# Nanobody variants against a bacterial addiction module toxin

A tryptophan in one loop of this bacterial addiction module toxin marked the binding site. Nearby lay strands bearing leucines and a valine, an arginine-rich helix, and a C-terminal tail carrying a histidine and a tyrosine. All structures and binding outcomes here were computed, and none was measured in an experiment.

Target sequence: MWEVLESRLCKRQLKRAPKEVVKQYEAWKEVVQASGPRALRLIPGYRDHALKGEWKGARSSYLTKKWRVLYVVEGDRFEVLVLEVNPHDY

Starting nanobody (VHH): EVQLVESGGGLVQPGGSLRLSCAASGFTLDDYLMSWVRQAPGKGLEWIGRIFDPDFKNYNPSLKSLVTISRDNSKNTLYLQMNSLRAEDTATYYCARSEGRDGPMDYWGQGTTVTVSS

Here is the predicted structure of the unmutated complex.
Amino acid sequence: MWEVLESRLCKRQLKRAPKEVVKQYEAWKEVVQASGPRALRLIPGYRDHALKGEWKGARSSYLTKKWRVLYVVEGDRFEVLVLEVNPHDY
Amino acid sequence: EVQLVESGGGLVQPGGSLRLSCAASGFTLDDYLMSWVRQAPGKGLEWIGRIFDPDFKNYNPSLKSLVTISRDNSKNTLYLQMNSLRAEDTATYYCARSEGRDGPMDYWGQGTTVTVSS
Repeated sequence: MWEVLESRLCKRQLKRAPKEVVKQYEAWKEVVQASGPRALRLIPGYRDHALKGEWKGARSSYLTKKWRVLYVVEGDRFEVLVLEVNPHDY
Repeated sequence: EVQLVESGGGLVQPGGSLRLSCAASGFTLDDYLMSWVRQAPGKGLEWIGRIFDPDFKNYNPSLKSLVTISRDNSKNTLYLQMNSLRAEDTATYYCARSEGRDGPMDYWGQGTTVTVSS
């Protein structure tokens, strides 16, 4: 069983996100909670991938064409911390 | 009104340490992505690091052994701890706010100047 924790930045961003994005985020979160973050890689629409460079240690999934979830995995604790939910390419 | 005020700069000897402060008003620090940036005399801006969460921070790889970013939410203040300072660390240091990873840094402080010299 995996827990999804949310940063304060992420919570503020979700309050301002379109309803469609929030719906997709809740579905994404349910996948992580039920099956763990590795299950995201099995769903092609998420295009889940590790980030590189200055973002090393974080991963990204698509929620919609423009919106991404940025998150980190604490595997030893079965926890995912969502850092932000924000549009790509302002 | 959103304001960021850096302080704690000054003259320091090589090898010394210094903690800079960034007092925020008009918003709550931990609701935003906060960064430290510096500009040496006659040079461009150099990103130092950012903080998403107490458990997740990013640093410029060339500086990460020398710096630590933290914040105190009760004082709405961001900190930059600098250690083992060198002459090349002489610069004006700024804190900046952004809406997120891909957002611009839209509010900046006036900066605080650190001079590392014998």

Residues were numbered sequentially along each chain, not by an antibody scheme. In the starting model, the binder's CDR1 faced target R8 and R12 on the helix. CDR2 covered the tryptophan, target W55, and the hydrophobic strands, while CDR3 reached from the helix to the tail. Each trial made one or two replacements in the parent, meaning the best design up to that point, and was compared with it.

## CDR3 at the tryptophan loop and tail

Trial 1 made the replacement R101P in CDR3, where the arginine had rested against target W55 and formed a backbone hydrogen bond to target E84. Predicted affinity was lower, and the variant could not be placed reliably on the toxin. Proline lacks an amide hydrogen and restricts the backbone, so it may have disturbed that bond as well as removing the long side chain.

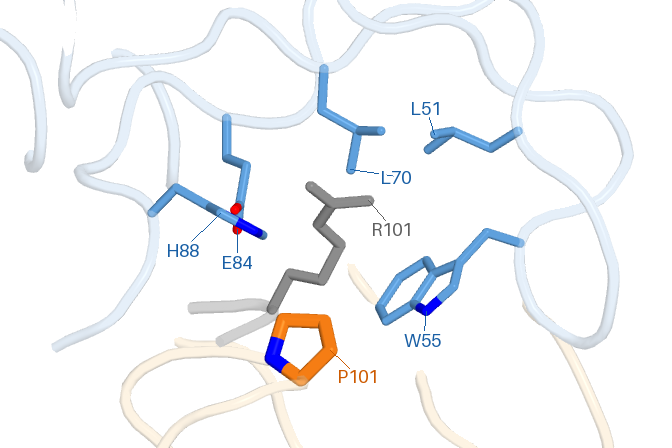
R101P laid onto the parent's pose near target W55 and E84, with the old side chain gray, the new one orange and target residues blue. Throughout, dashed lines are the polar contacts of just the one model drawn; a bond that most other predictions lack is treated as absent in the text.

Trial 2 changed the next residue with D102Y. The aspartate had hydrogen-bonded to target H88 and lain against both H88 and Y90. This replacement was expected to help, and the variant became the parent. The tyrosine spread across target R68, N86, P87 and H88, and binder R50, F52 and R101 gained contacts elsewhere. A neutral aromatic ring probably suited the tail better than a small carboxylate did.

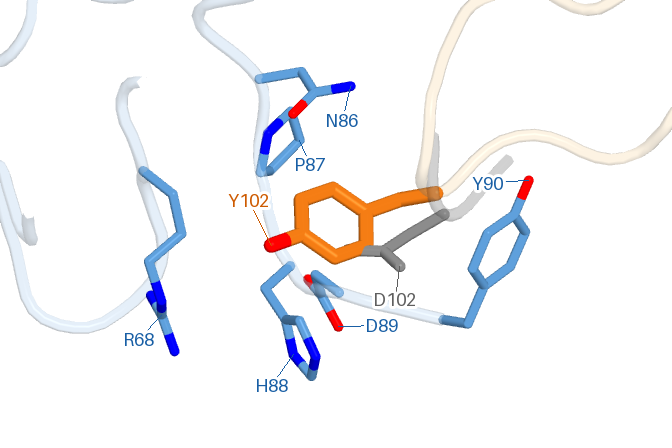
D102Y beside target R68, N86, P87, H88 and Y90.

## Between the helix and the tryptophan loop

In trial 3, L33I altered a CDR1 leucine that had only grazed target L9, W55 and E84. Predicted affinity fell. The isoleucine settled against target L9, but binder D31, F52 and Y102 lost their packing with target R12, E84 and N86, respectively. Branching closer to the backbone may have nudged the surrounding loops out of position in this parent.

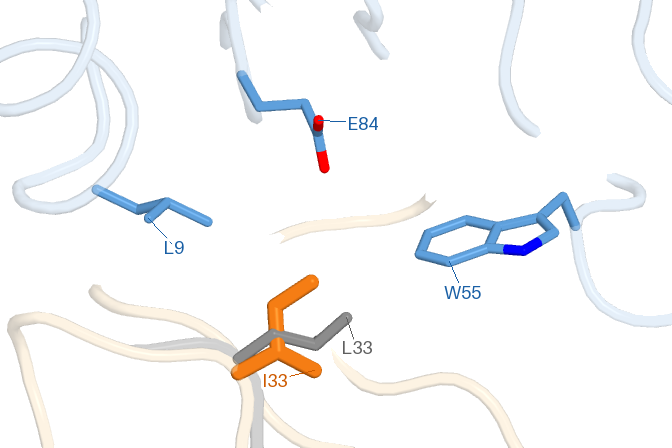
L33I among target L9, W55 and E84.

Trial 4 combined R101E and G103M in CDR3. The arginine had contacted target L51 and W55, with its backbone bonded to E84, while the glycine had just brushed target Y90. The pair was expected to hurt. Binder E101 kept the W55 contact and the backbone bond but brought a negative charge close to target E54 and E84. The methionine found no stable partner, and binder R50 lost part of its hold on the loop. Charge repulsion was a plausible cause, though neither replacement was tested alone.

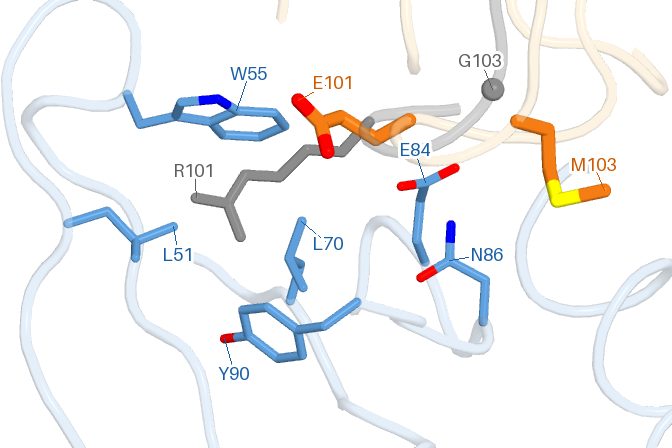
R101E and G103M with target L51, W55, E84 and Y90.

## The arginine-rich helix and hydrophobic strands

Trial 5 paired E99W with G103M. In CDR3, E99 had formed salt bridges with target R12 and R16 and a backbone hydrogen bond to Q13, while G103 had sat at the edge of target Y90. Predicted affinity was far lower, and no dependable binding pose emerged. Exchanging an acid for a bulky indole beside two arginines was a likely cost, although the methionine could have contributed.

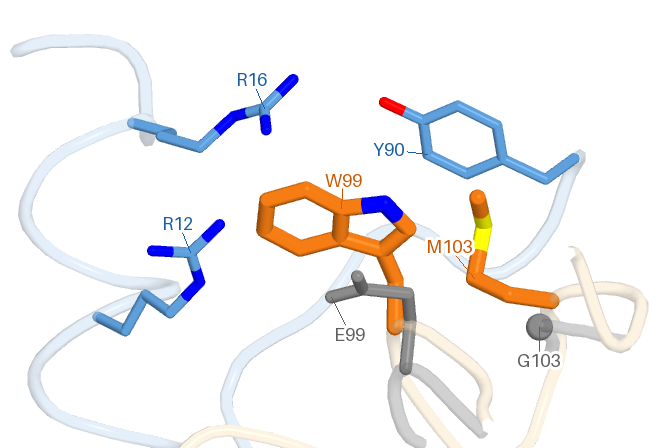
E99W and G103M with target R12, R16 and Y90.

Trial 6 tested Y32D alone, at a CDR1 tyrosine that had lain against target R12. It was expected to hurt badly. The modelled complex was too uncertain to show new contacts. The result suggested that a negative charge near the basic helix could not substitute for the ring, which may have supported both the target arginine and the shape of CDR1.

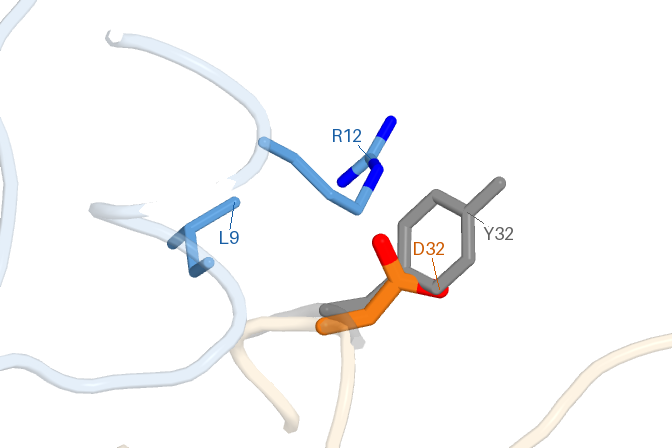
Y32D laid onto the parent's pose beside target L9 and R12.

Trial 7 brought together F56L in CDR2 and E99I in CDR3. The phenylalanine had covered target V72 and L83 on the strands, and the glutamate had paired with target R12 and R16. Predicted affinity dropped sharply, leaving the binder's position unclear. Reduced hydrophobic coverage, the missing salt bridges, or both could have been responsible.

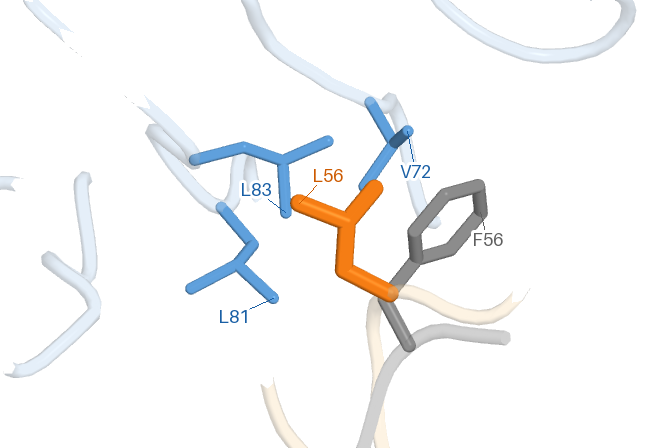
F56L laid onto the parent's pose near target V72, L81 and L83.

## CDR2 and its neighbouring loops

In trial 8, R50Q and R101L replaced two binder arginines that had both touched target W55. R50 in CDR2 had also held target E54 through a salt bridge and a hydrogen bond to its backbone, while R101 had reached target L51 and E84. Together the replacements were expected to hurt, and the model gave no trustworthy pose. Removing two positive charges probably made the binder a poorer match for the glutamates near the tryptophan.

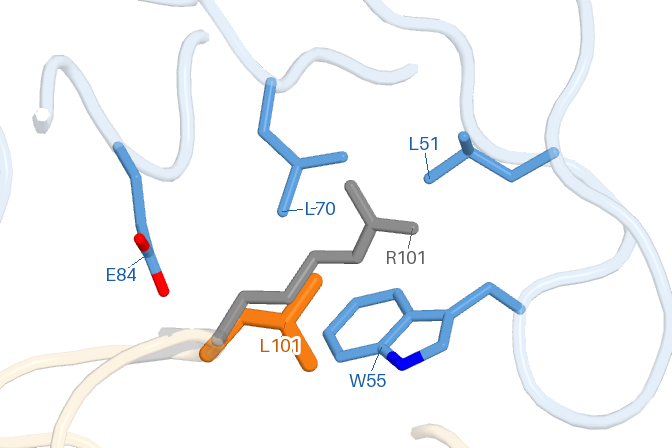
R101L with target L51, W55, L70 and E84.

Trial 9 joined D53F to Y102H. The CDR2 aspartate had leaned on target R8 and hydrogen-bonded to its backbone, and the tyrosine had covered target R68, N86, P87 and H88. The variant had lower predicted affinity and no well-defined placement. A phenylalanine side chain cannot make the aspartate's hydrogen bond, which offered one explanation, but this trial did not separate the two replacements.

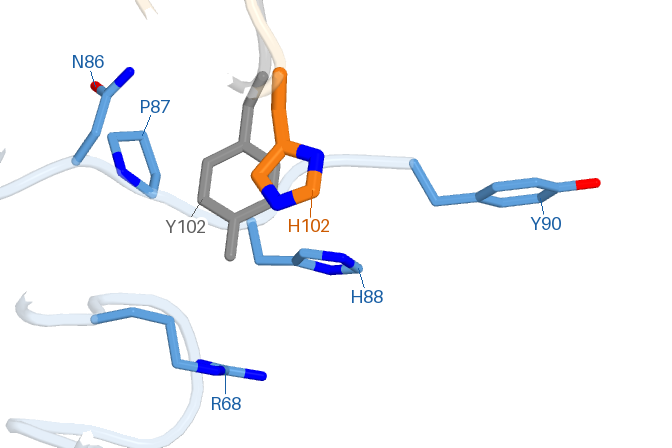
Y102H beside target R68, N86, P87 and H88.

Trial 10 made L33V and D53Y. The leucine had made glancing contact with target L9, W55 and E84, and the aspartate had bonded to the backbone of target R8. Predicted affinity was lower than the parent's. The valine only skimmed target L9 and E84, the tyrosine hardly reached target S7 and R8, and binder D31 no longer packed against target R12. The larger ring apparently supplied little in exchange for the lost hydrogen bond.

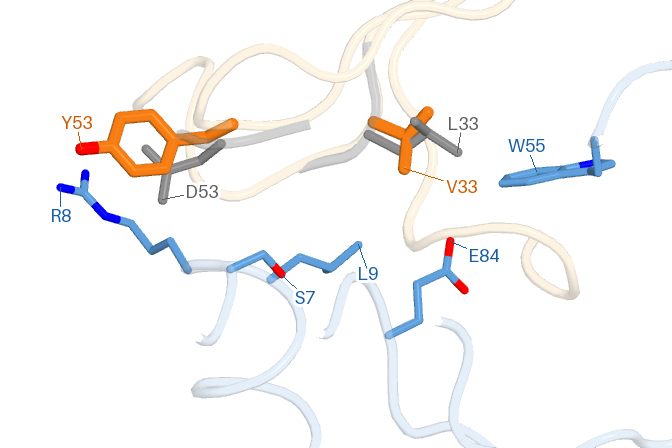
D53Y and L33V with target S7, R8, L9, W55 and E84.

Trial 11 introduced R101F and G103A, at the arginine beside target L51, W55 and E84 and the glycine bordering target Y90. This combination was expected to hurt. The phenylalanine met target W55 and L70 and kept the backbone bond to E84, and the alanine rested on target Y90. However, binder R50, F52 and Y102 each lost a contact, so the new local packing may have come at the expense of the wider fit.

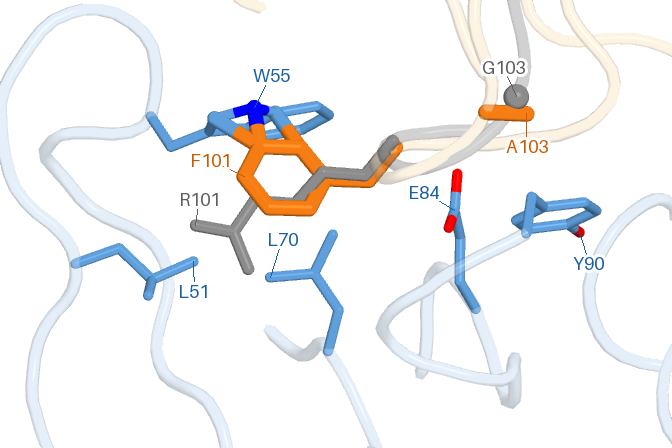
R101F and G103A with target W55, L70, E84 and Y90.

## CDR1 and CDR2 along the rim

Trial 12 combined Y32Q and N58E. The tyrosine had flanked target R12, and the CDR2 asparagine had hydrogen-bonded to the backbone of target E54. Predicted affinity was much lower, and the complex could not be modelled with confidence. Losing the ring was consistent with trial 6. The new glutamate may have added a penalty by placing an acid beside target E54.

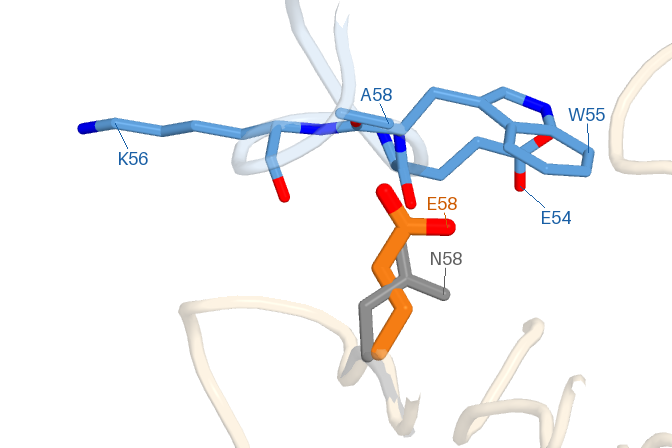
N58E laid onto the parent's pose near target E54, W55 and K56.

Trial 13 made D31E in CDR1 and D55R in CDR2. Binder D31 had formed a salt bridge with target R8 and met R12 through packing and a backbone hydrogen bond, whereas binder D55 had no consistent partner. Predicted affinity was far higher, and both replacements joined D102Y in the parent.

The glutamate kept the same contacts, and the new arginine lay against target L81. Nearby packing shifted, and binder D30 gained a backbone-to-backbone hydrogen bond with target L9. Better seating of the two loops was possible, but the contacts did not clearly explain so large a gain or show which replacement supplied it.

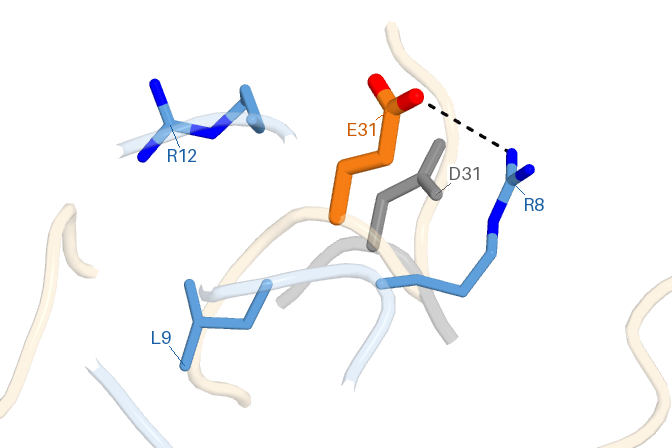
D31E beside target R8, L9 and R12.

## The tail and the start of the helix

Trial 14 tested Y102H by itself. In this parent, the tyrosine had touched target R68, N86, P87, H88 and Y90. Predicted affinity was about the same, so the tyrosine stayed. Histidine retained only the contact with target H88, which suggested that the gain in trial 2 owed more to having a ring, or shedding the acid, than to broad coverage. It also pointed toward D53F as the liability in trial 9, though the parents differed.

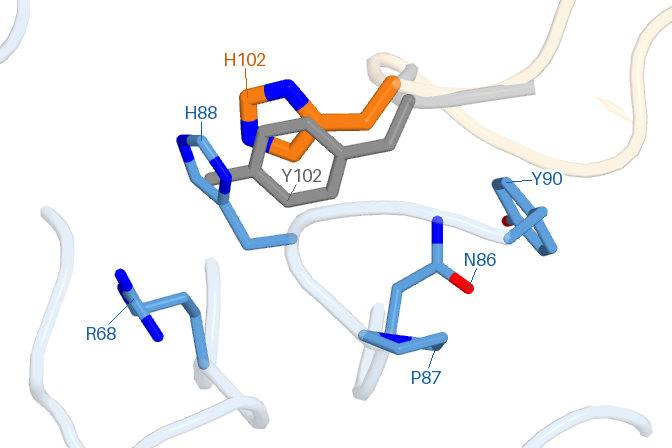
Y102H with target R68, N86, P87, H88 and Y90.

In trial 15, E31Q neutralized the binder glutamate that had paired with target R8 and contacted R12. It was expected neither to help nor to hurt appreciably, and was not kept. The glutamine packed against both arginines and preserved the backbone bond to R12, while binder N58 lost its bond to target E54. The salt bridge at position 31 therefore seemed dispensable.

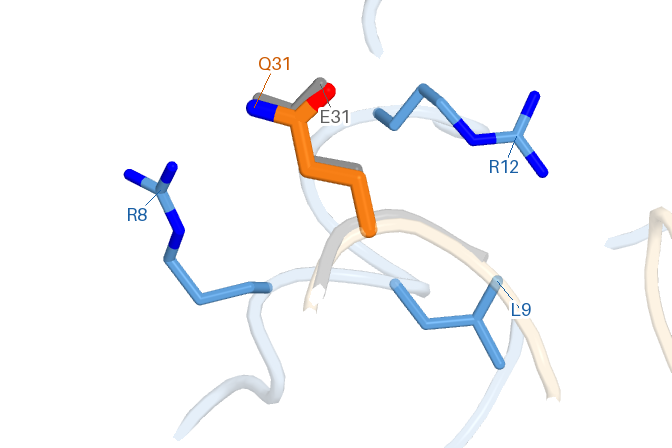
E31Q beside target R8, L9 and R12.

## The hydrophobic centre and its charged borders

Trial 16 coupled L33I with F52V. The leucine had lightly touched target L9 and E84, and the CDR2 phenylalanine had sat against target W55, L70, L83 and E84. The pair was expected to help, and both replacements were carried forward.

The isoleucine now reached target L9 and W55, and the valine kept contact with W55 and L83. Binder F56 also gained contact with the tryptophan. Because L33I alone had lowered predicted affinity in an earlier parent, the smaller residue at 52 may have made room for it. F52V was never tested alone, so this cooperation remained an inference.

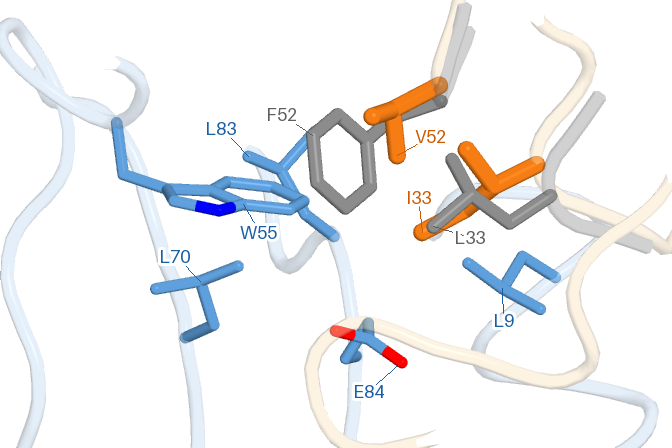
F52V and L33I among target L9, W55, L70, L83 and E84.

Trial 17 replaced two binder acids through D30L and E99L. They had formed salt bridges with target R8 and R12, respectively. Predicted affinity went down. Binder L30 still lay against target R8, and L99 kept the backbone bonds to target R12 and Q13, but both salt bridges were gone. With the other contacts preserved, the lost charge pairing was the likely cause, though each position's share was unknown.

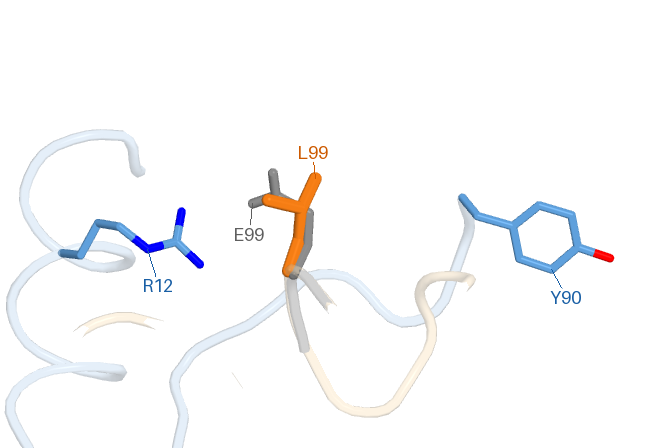
E99L with target R12 and Y90.

Trial 18 made R55N and F56Y in CDR2. The arginine had touched target L81 and paired with E79, while sitting near the like charge of target R77. The phenylalanine had covered target W55, G57, A58, V72 and L83. Predicted affinity was essentially unchanged, and the parent was retained.

The tyrosine kept most of that packing and added hydrogen bonds to the backbone of target W55 and K56. The asparagine scarcely reached target L81, and binder I33 and R101 lost contact with target W55 and L51, respectively. These gains and losses may have cancelled.

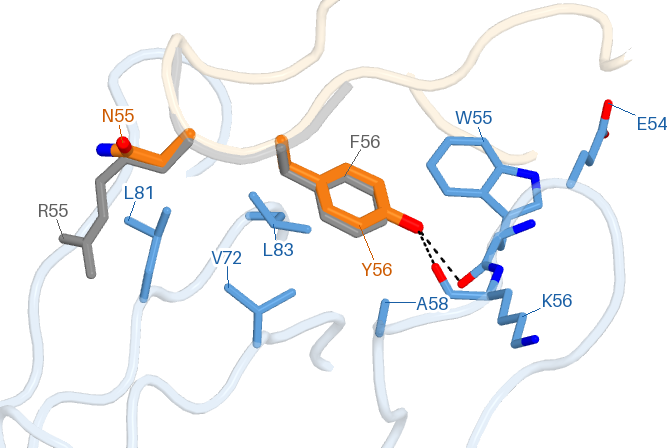
F56Y and R55N with target W55, K56, V72, L81 and L83.

## What the target wants from a binder

The best design came from trial 16 and carried D31E, L33I, F52V, D55R and D102Y. Its predicted affinity was far higher than that of the start, and its interface was modelled with confidence.

Best design: EVQLVESGGGLVQPGGSLRLSCAASGFTLDEYIMSWVRQAPGKGLEWIGRIVDPRFKNYNPSLKSLVTISRDNSKNTLYLQMNSLRAEDTATYYCARSEGRYGPMDYWGQGTTVTVSS

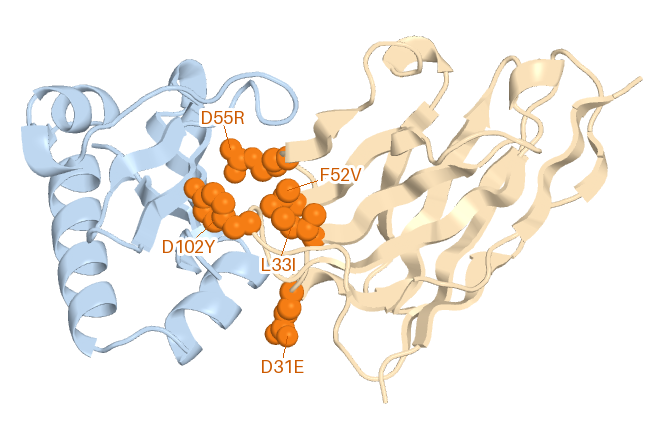
The whole final complex, with the target pale blue, the binder pale orange and the side chains that differ from the start as orange spheres.

At the basic helix, the predictions favored an aromatic ring at binder position 32 against target R12, together with acids at 30 and 99 to pair with target R8 and R12. Binder position 31 accepted either glutamate or glutamine.

Around target W55 and the strands, they favored hydrophobic side chains that fitted together: isoleucine at binder 33 alongside valine at 52, and a ring at 56. Arginines at binder 50 and 101 suited the neighbourhood of target E54 and E84, and binder N58 bonded to the loop's backbone. Arginine at binder 55 was part of the largest predicted gain, but asparagine served about as well when accompanied by tyrosine at 56. At the tail, tyrosine was preferred to aspartate at binder 102, and histidine was comparable to tyrosine.

The predictions argued against small or polar substitutes for binder Y32, bulky rings in place of D53, and hydrophobic replacements for E99. They also disfavored every variant that gave up R101, whether for proline, glutamate, leucine or phenylalanine. Much of this evidence came from paired replacements, so it supported the overall pattern more firmly than a rule for any single position.